Fitting a nanobody to a mixed aromatic and acidic surface

The site on this bacterial plasmid pRiA4b Orf3-like domain-containing protein poses a problem of mixed chemistry. Aromatic and aliphatic side chains lie among carboxylates, across short helices and loops, so a binder has to cover greasy surface while accommodating charges that are costly to take out of water. The binder here was a nanobody of 115 residues. Nothing was measured experimentally; all structures and binding effects are computational predictions.

Target sequence: MSKSSIYQLKISWNKKIHRIIAIKGNSSLYKLAEFIIHAYNFDFDHAFGFYNNIKKRYDSTEKYELFADDGYECSPGAKGVSKTYLCDVFEKEKKMLFMFDYGDGWEFIVECIDVLEPTPKIKYPHILEKEGRAPKQYR

Starting nanobody: EVQLVESGGGLVQTGDSLRLSCAASGSISNPLYEAWFRQAPGKQRELVARVMGSGSTEYADFAKVRFTISRDTAKQTVYLQMSSLRPEDTAVYYCAVYADDRTYWGQGTQVTVSS

Predicted starting complex, target first:
């Protein structure tokens, strides 16, 4: 898919709580992570990664981790996030696990539900839908 | 453009302590982490210590006991307190700040530990 396309992503905490966002395909995975955390009203203050095996993260064949940007203290075979773009990772119906804060273990399912042409004069990224009350990051 | 400036390096003897400082010359919004790396001659650059936006810290094995990373958010300054220095710690030490989809690097400060 194209760098100029708009990716509609559903980010689910559980079956009752999700956010749907619209974001440009030329956005980095760093920018995606930042916007997901914004959509859930968390502070963006921990390490994170994206993994293609939703059920068994450690068995993933595609891994994208913050710490792989500098090449230190990352999972074997992990790629970085700052120069990896949505259009190179997502396609319609693809799901990824987003892990935020490996200590507290916040896990979200990120599903690409559509890839669309941009609407003129609309700013991206933005939130299309909020369902359910976001969990609290800190008590 | 923002520049990171390290200071506090120098020539010391085995067993000495040093405190490295790294200050930003401009504003960096909401750093995700600050870190110290080091590179000895002929070796690859390696992580020494990292502090996350949450305040949590991470150390390389060789640093866990002898080195402490800290930061002063108000001054945009990150520190590395090094104690019980050994000749193996001889390297150029680099400050790094990760923010806004990129890593900012300092030019490095030399630490030389004589036996």
């Amino acid at each position: 898919m194209s760098k100029s396309s708009i990716y509609q992503l559903k980010i689910s905490w559980n079956k009752k709580i999700h956010r749907i966002i619209a974001i440009k395909g030329n956005s980095s995975l760093y920018k995606l992570a930042e916007f997901i955390i914004h959509a859930y009203n968390f502070d963006f203050d921990h390490a994170f990664g994206f993994y293609n095996n939703i059920k068994k993260r450690y068995d993933s064949t595609e891994k994208y981790e913050l710490f792989a940007d500098d090449g230190y203290e990352c999972s074997p075979g992990a790629k970085g996030v700052s120069k990896t773009y949505l259009c190179d990772v997502f396609e319609k119906e693809k799901k990824m696990l987003f892990m935020f804060d490996y200590g507290d273990g916040w896990e979200f399912i990120v599903e690409c539900i559509d890839v669309l042409e941009p609407t003129p004069k609309i700013k991206y990224p933005h939130i299309l839908e909020k369902e359910g009350r976001a969990p609290k990051q800190y008590r | 453009e923002v520049q990171l400036v390290e200071s506090g390096g120098g020539l010391v003897q085995t067993g000495d302590s040093l405190r490295l400082s790294c200050a930003a010359s401009g504003s960096i919004s909401n750093p995700l982490y600050e870190a110290w790396f080091r590179q000895a001659p002929g070796k690859q650059r390696e992580l020494v210590a990292r502090v996350m936006g949450s305040g949590s810290t991470e150390y390389a094995d060789f640093a866990k006991v002898r080195f402490t990373i800290s930061r002063d958010t108000a001054k945009q300054t990150v520190y590395l307190q090094m104690s019980s220095l050994r000749p193996e710690d001889t390297a150029v030490y680099y400050c790094a700040v990760y923010a806004d989809d990129r890593t900012y690097w300092g030019q490095g400060t030399q630490v030389t530990v004589s036996s």

Residues are numbered sequentially along each chain, without an antibody numbering scheme. In the starting model, the binder's CDR1 lay against target L66 and F67, its CDR2 ran along the target loop from D45 to A47, and its CDR3 reached target Y30, K31, D69 and D70. Each step made a substitution in the parent sequence, meaning the best design so far, and was judged against it.

The first step changed Y to D at position 98, in CDR3, and predicted affinity worsened sharply. The tyrosine had rested against target Y30, L66 and D69 and hydrogen-bonded to D69. With aspartate, the binder could not be placed reliably. Presumably trading a broad ring for a short carboxylate removed the packing and set a negative charge beside D69.

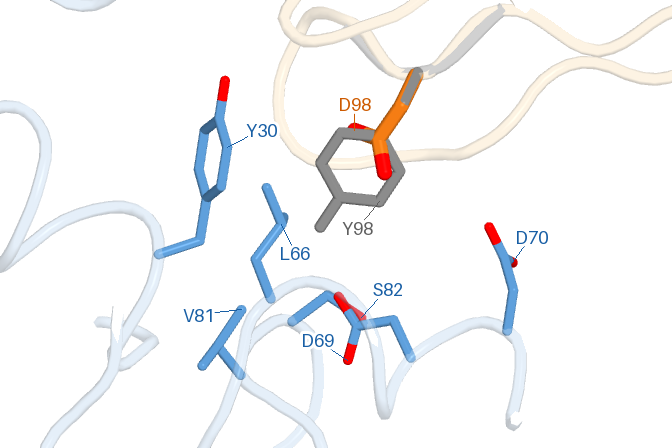
Y to D at position 98, overlaid on the parent's pose near target Y30, L66 and D69, with the old side chain gray, the new one orange and target residues blue. Only one of the repeated predictions is pictured each time, with dashes for its possible hydrogen bonds; some don't hold up in repeat predictions, and the text doesn't count them.

With A to S at position 99, also in CDR3, modelled binding was essentially unaffected. Alanine and serine both only grazed target Y30, and the added hydroxyl found no partner on the target.

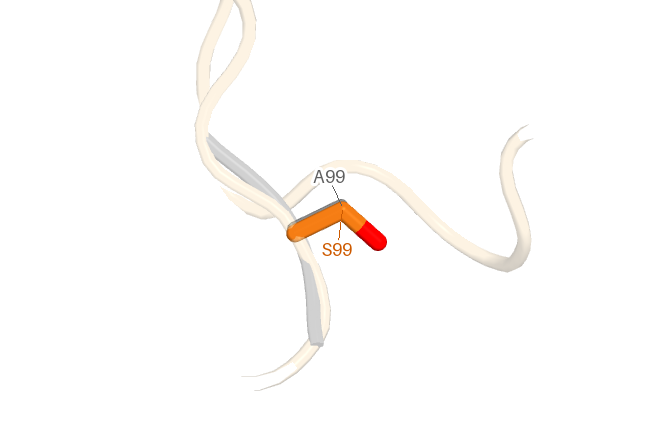
A to S at position 99, with no target residue near enough to be drawn.

The variant with R to Y at position 50, in CDR2, fell far short of the parent sequence in predicted binding. Tyrosine lay against target F67, as arginine had. Elsewhere, binder W105 gained contact with target D70, binder F37 left target Y72, and binder E58 moved away from the like charge of target E73. Touching F67 was evidently not enough, and the positive charge may have mattered on this acidic surface.

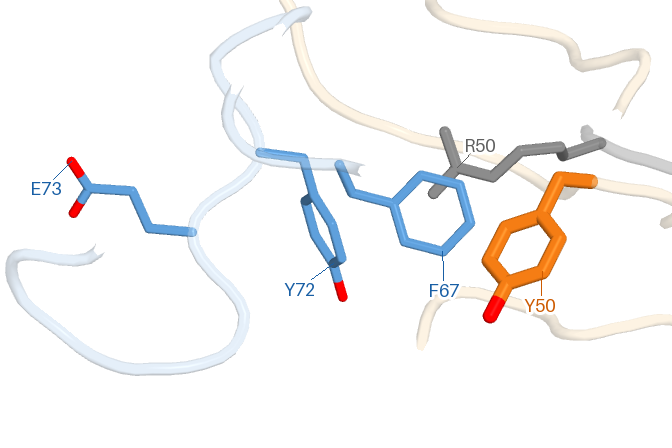
R to Y at position 50, with target F67, Y72 and E73.

Changing D to S at position 100, in CDR3, had no net effect on computed binding. A salt bridge to target K31 gave way to a backbone hydrogen bond with target Y30. Either the new bond compensated or the salt bridge had been worth little, as is common for ion pairs exposed to water.

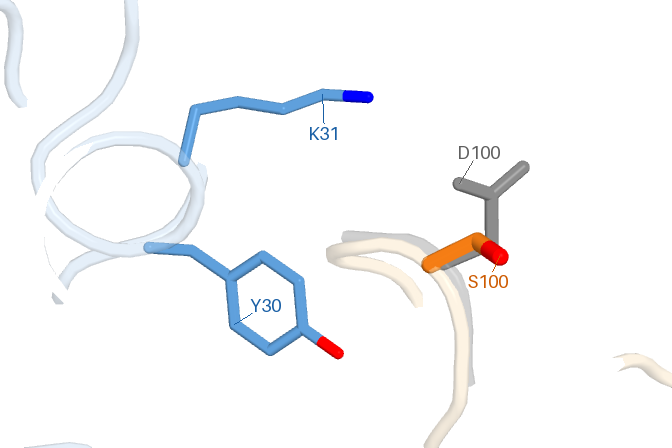
D to S at position 100, with target Y30 and K31.

Next door, D to V at position 101 lowered predicted affinity. The aspartate had hydrogen-bonded to target S28 and touched Y30 and S82, whereas valine kept only the Y30 contact. A branched hydrocarbon cannot accept a hydrogen bond, which probably made it a poor match for this hydroxyl-lined spot.

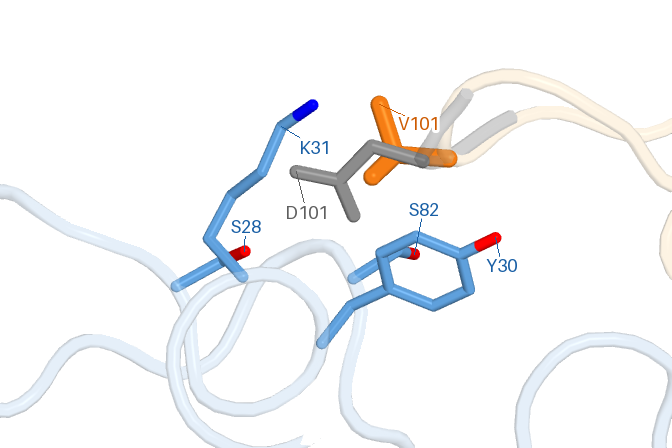
D to V at position 101, with target S28, Y30, K31 and S82.

For D to N at position 100, the prediction was much the same binding as before. The neutral amide gave up the salt bridge to target K31 and merely brushed Y30. Since no new bond replaced it this time, the salt bridge appeared dispensable.

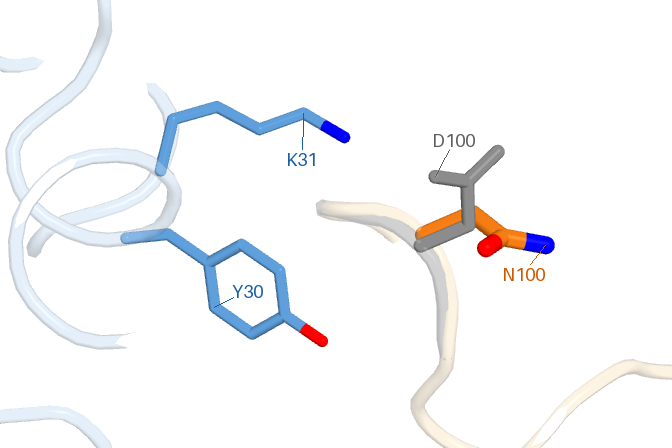
D to N at position 100, with target Y30 and K31.

With R to V at position 50, the binder underperformed the parent sequence in the prediction. Valine still reached target F67, while binder F37 again parted from target Y72 and binder E58 from target E73. A small hydrophobe, like the aromatic ring, preserved the local contact without replacing whatever else arginine supplied.

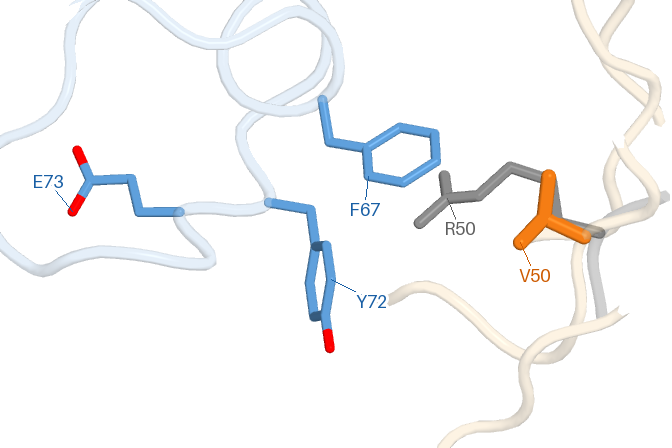
R to V at position 50, with target F67, Y72 and E73.

Substituting R to Q at position 50 greatly impaired modelled binding. Arginine had lain against target F67, but the glutamine variant settled into no trustworthy arrangement. All three replacements lacked arginine's charge and reach, a plausible common cause, although the contacts did not explain why valine was the least damaging.

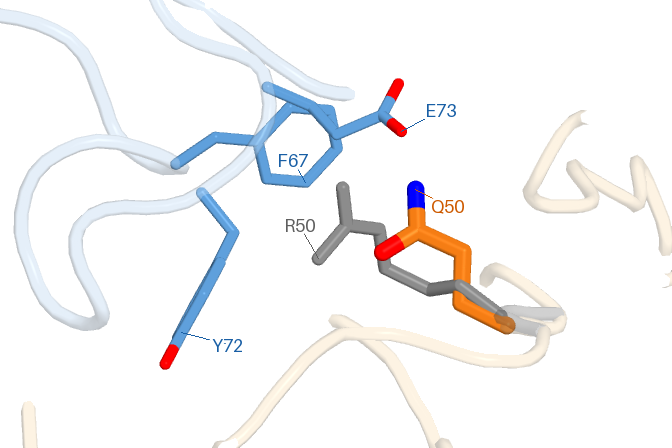
R to Q at position 50, overlaid on the parent's pose near target F67, Y72 and E73.

After Y to K at position 33, in CDR1, predicted affinity dropped steeply. The tyrosine had covered target L66 and F67 and hydrogen-bonded to D70, and with lysine the complex could not be modelled with confidence. Lysine could in principle pair with D70, but its thin, flexible chain was probably no substitute for a ring on that hydrophobic patch.

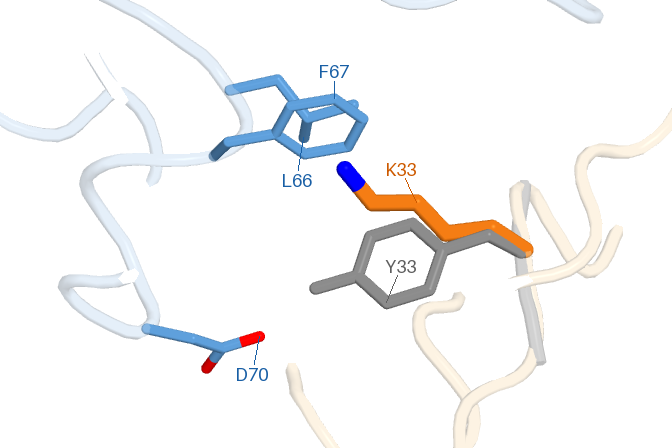
Y to K at position 33, overlaid on the parent's pose near target L66, F67 and D70.

The result of G to A at position 53, in CDR2, was improved predicted binding, and this variant became the parent sequence. Glycine had scarcely reached target D45, whereas alanine sat against it. The methyl group may have filled a small gap and stiffened the loop. Binder D100 also came near the like charge of target E34, and the F37–Y72 and E58–E73 binder–target pairs separated. Their separation here suggests that it did not by itself explain the losses at position 50.

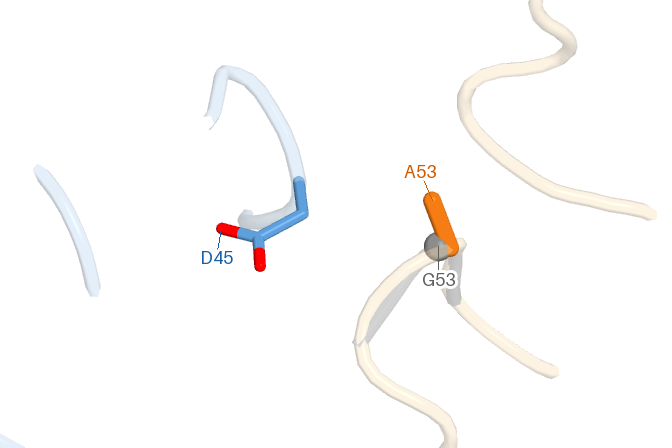
G to A at position 53, with target D45.

The variant with D to E at position 101 outperformed its parent in computed binding and was carried forward along with A53. Glutamate kept the hydrogen bond to target S28 and the contacts with Y30, K31 and S82, and added a salt bridge to K31. The extra methylene apparently let the carboxylate serve both partners, which valine could not have done. Elsewhere, binder F37 regained target Y72, binder L47 met target E73, and binder R50 hydrogen-bonded to the Y72 backbone, so the benefit may not have been purely local.

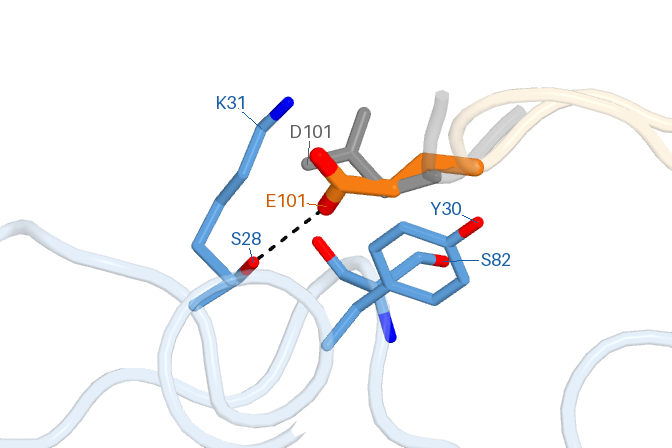
D to E at position 101, with target S28, Y30, K31 and S82.

Changing S to D at position 54, in CDR2, impaired predicted binding. In the parent, serine touched target D45 and H46, hydrogen-bonded to H46, and made a backbone-to-backbone hydrogen bond with D45. Aspartate kept the contacts and the H46 bond but lost the backbone pairing, and put its charge near that of D45. Binder R50 also lost its bond to target Y72. Both repulsion and the broken pairing could have contributed.

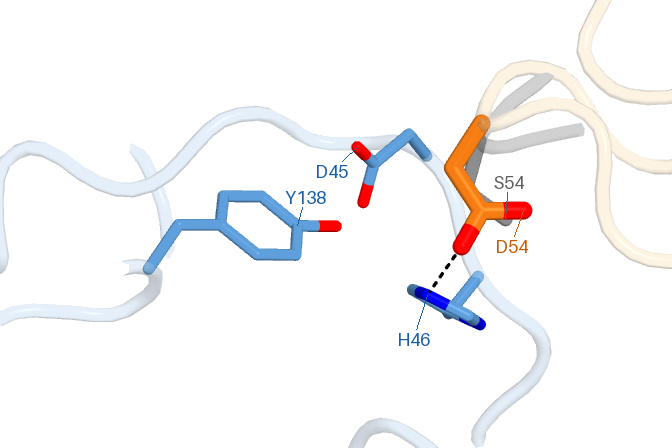
S to D at position 54, with target D45, H46 and Y138.

With T to L at position 103, in CDR3, modelled affinity improved, and leucine joined A53 and E101 in the parent sequence. Threonine had touched target D70 and hydrogen-bonded to it, while leucine kept only the contact. However, binder R50 now formed a salt bridge with D70, and binder F37 closed against it too. Removing the hydroxyl may have freed the carboxylate for a better partner, in a more sheltered setting.

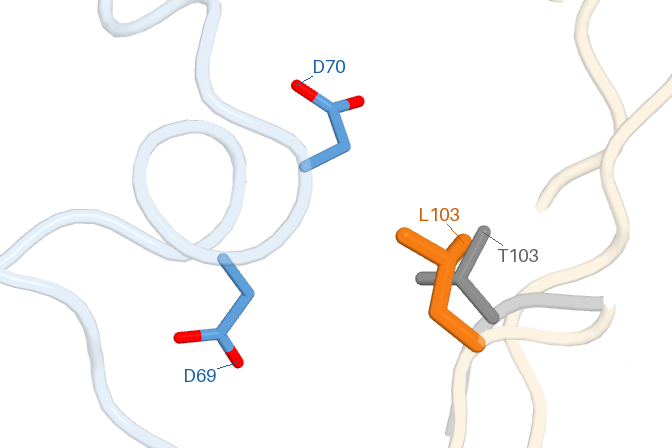
T to L at position 103, with target D69 and D70.

For S to Q at position 54, the prediction was poorer binding. Glutamine still touched target D45 and H46 and bonded to H46, but lost the hydrogen bonds to the D45 backbone. Because glutamine is neutral, repulsion could not be the whole story at this position; a larger side chain probably held the two backbones apart.

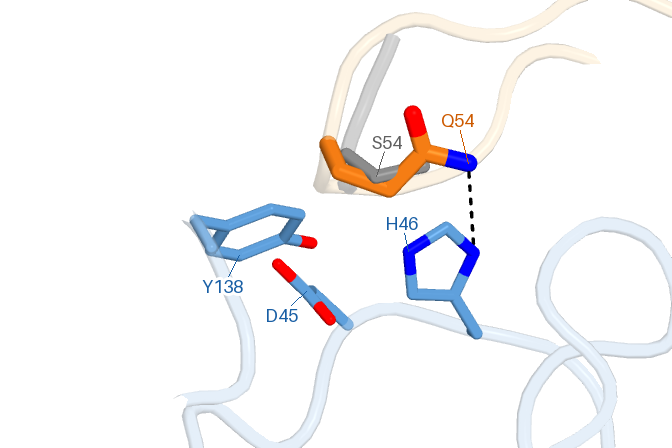
S to Q at position 54, with target D45, H46 and Y138.

The variant with S to G at position 54 roughly matched the parent sequence in predicted binding, so serine stayed. Glycine gave up the H46 interactions and kept only the backbone-to-backbone bond with target D45. Aspartate and glutamine had done the reverse and fared worse, which points to the backbone pairing as what counted.

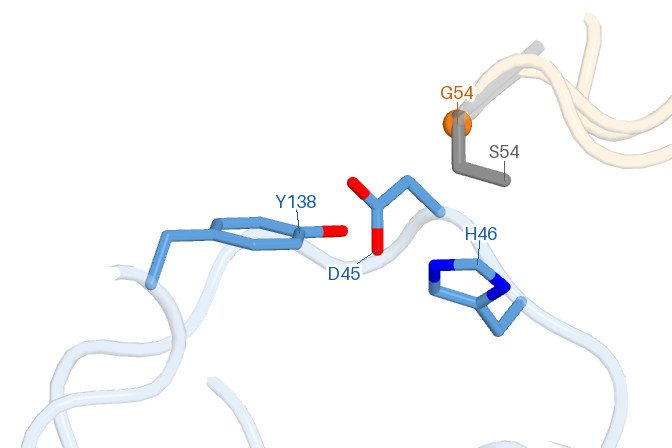
S to G at position 54, with target D45, H46 and Y138.

The best design overall combined G to A at position 53, D to E at position 101 and T to L at position 103. It was predicted to bind far better than the starting nanobody, with a confidently modelled interface.

Final nanobody: EVQLVESGGGLVQTGDSLRLSCAASGSISNPLYEAWFRQAPGKQRELVARVMASGSTEYADFAKVRFTISRDTAKQTVYLQMSSLRPEDTAVYYCAVYADERLYWGQGTQVTVSS

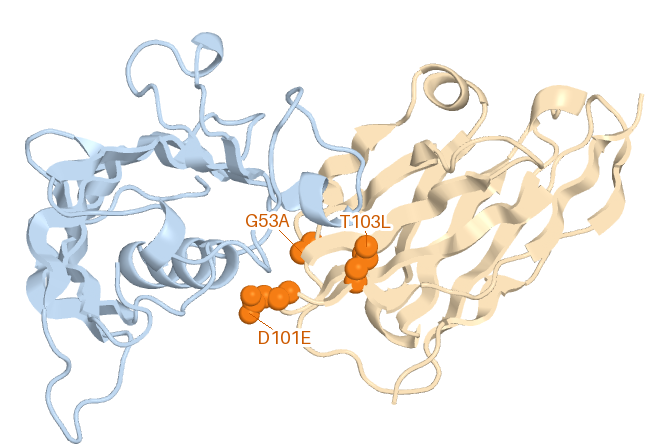
The final complex, with the target pale blue, the binder pale orange and the side chains that differ from the start as orange spheres.

For this target, the predictions favor tyrosines at binder positions 33 and 98, covering target L66, F67 and Y30 while hydrogen-bonding to D70 and D69. They favor arginine at position 50, lying on target F67 and pairing with D70, and leucine over threonine at 103, next to that same carboxylate. Position 101 does best with an acid long enough to reach both target S28 and K31. Along the target's D45 loop, alanine suits position 53, and serine or glycine at 54 preserves the backbone pairing. Binder L32 and M52 add hydrophobic contact but were not varied, while positions 99 and 100 tolerated the small polar residues tried. The changes to avoid, on these predictions, are charged replacements for the two tyrosines, removal of the arginine, a hydrophobe such as valine at 101, and anything larger than serine at 54.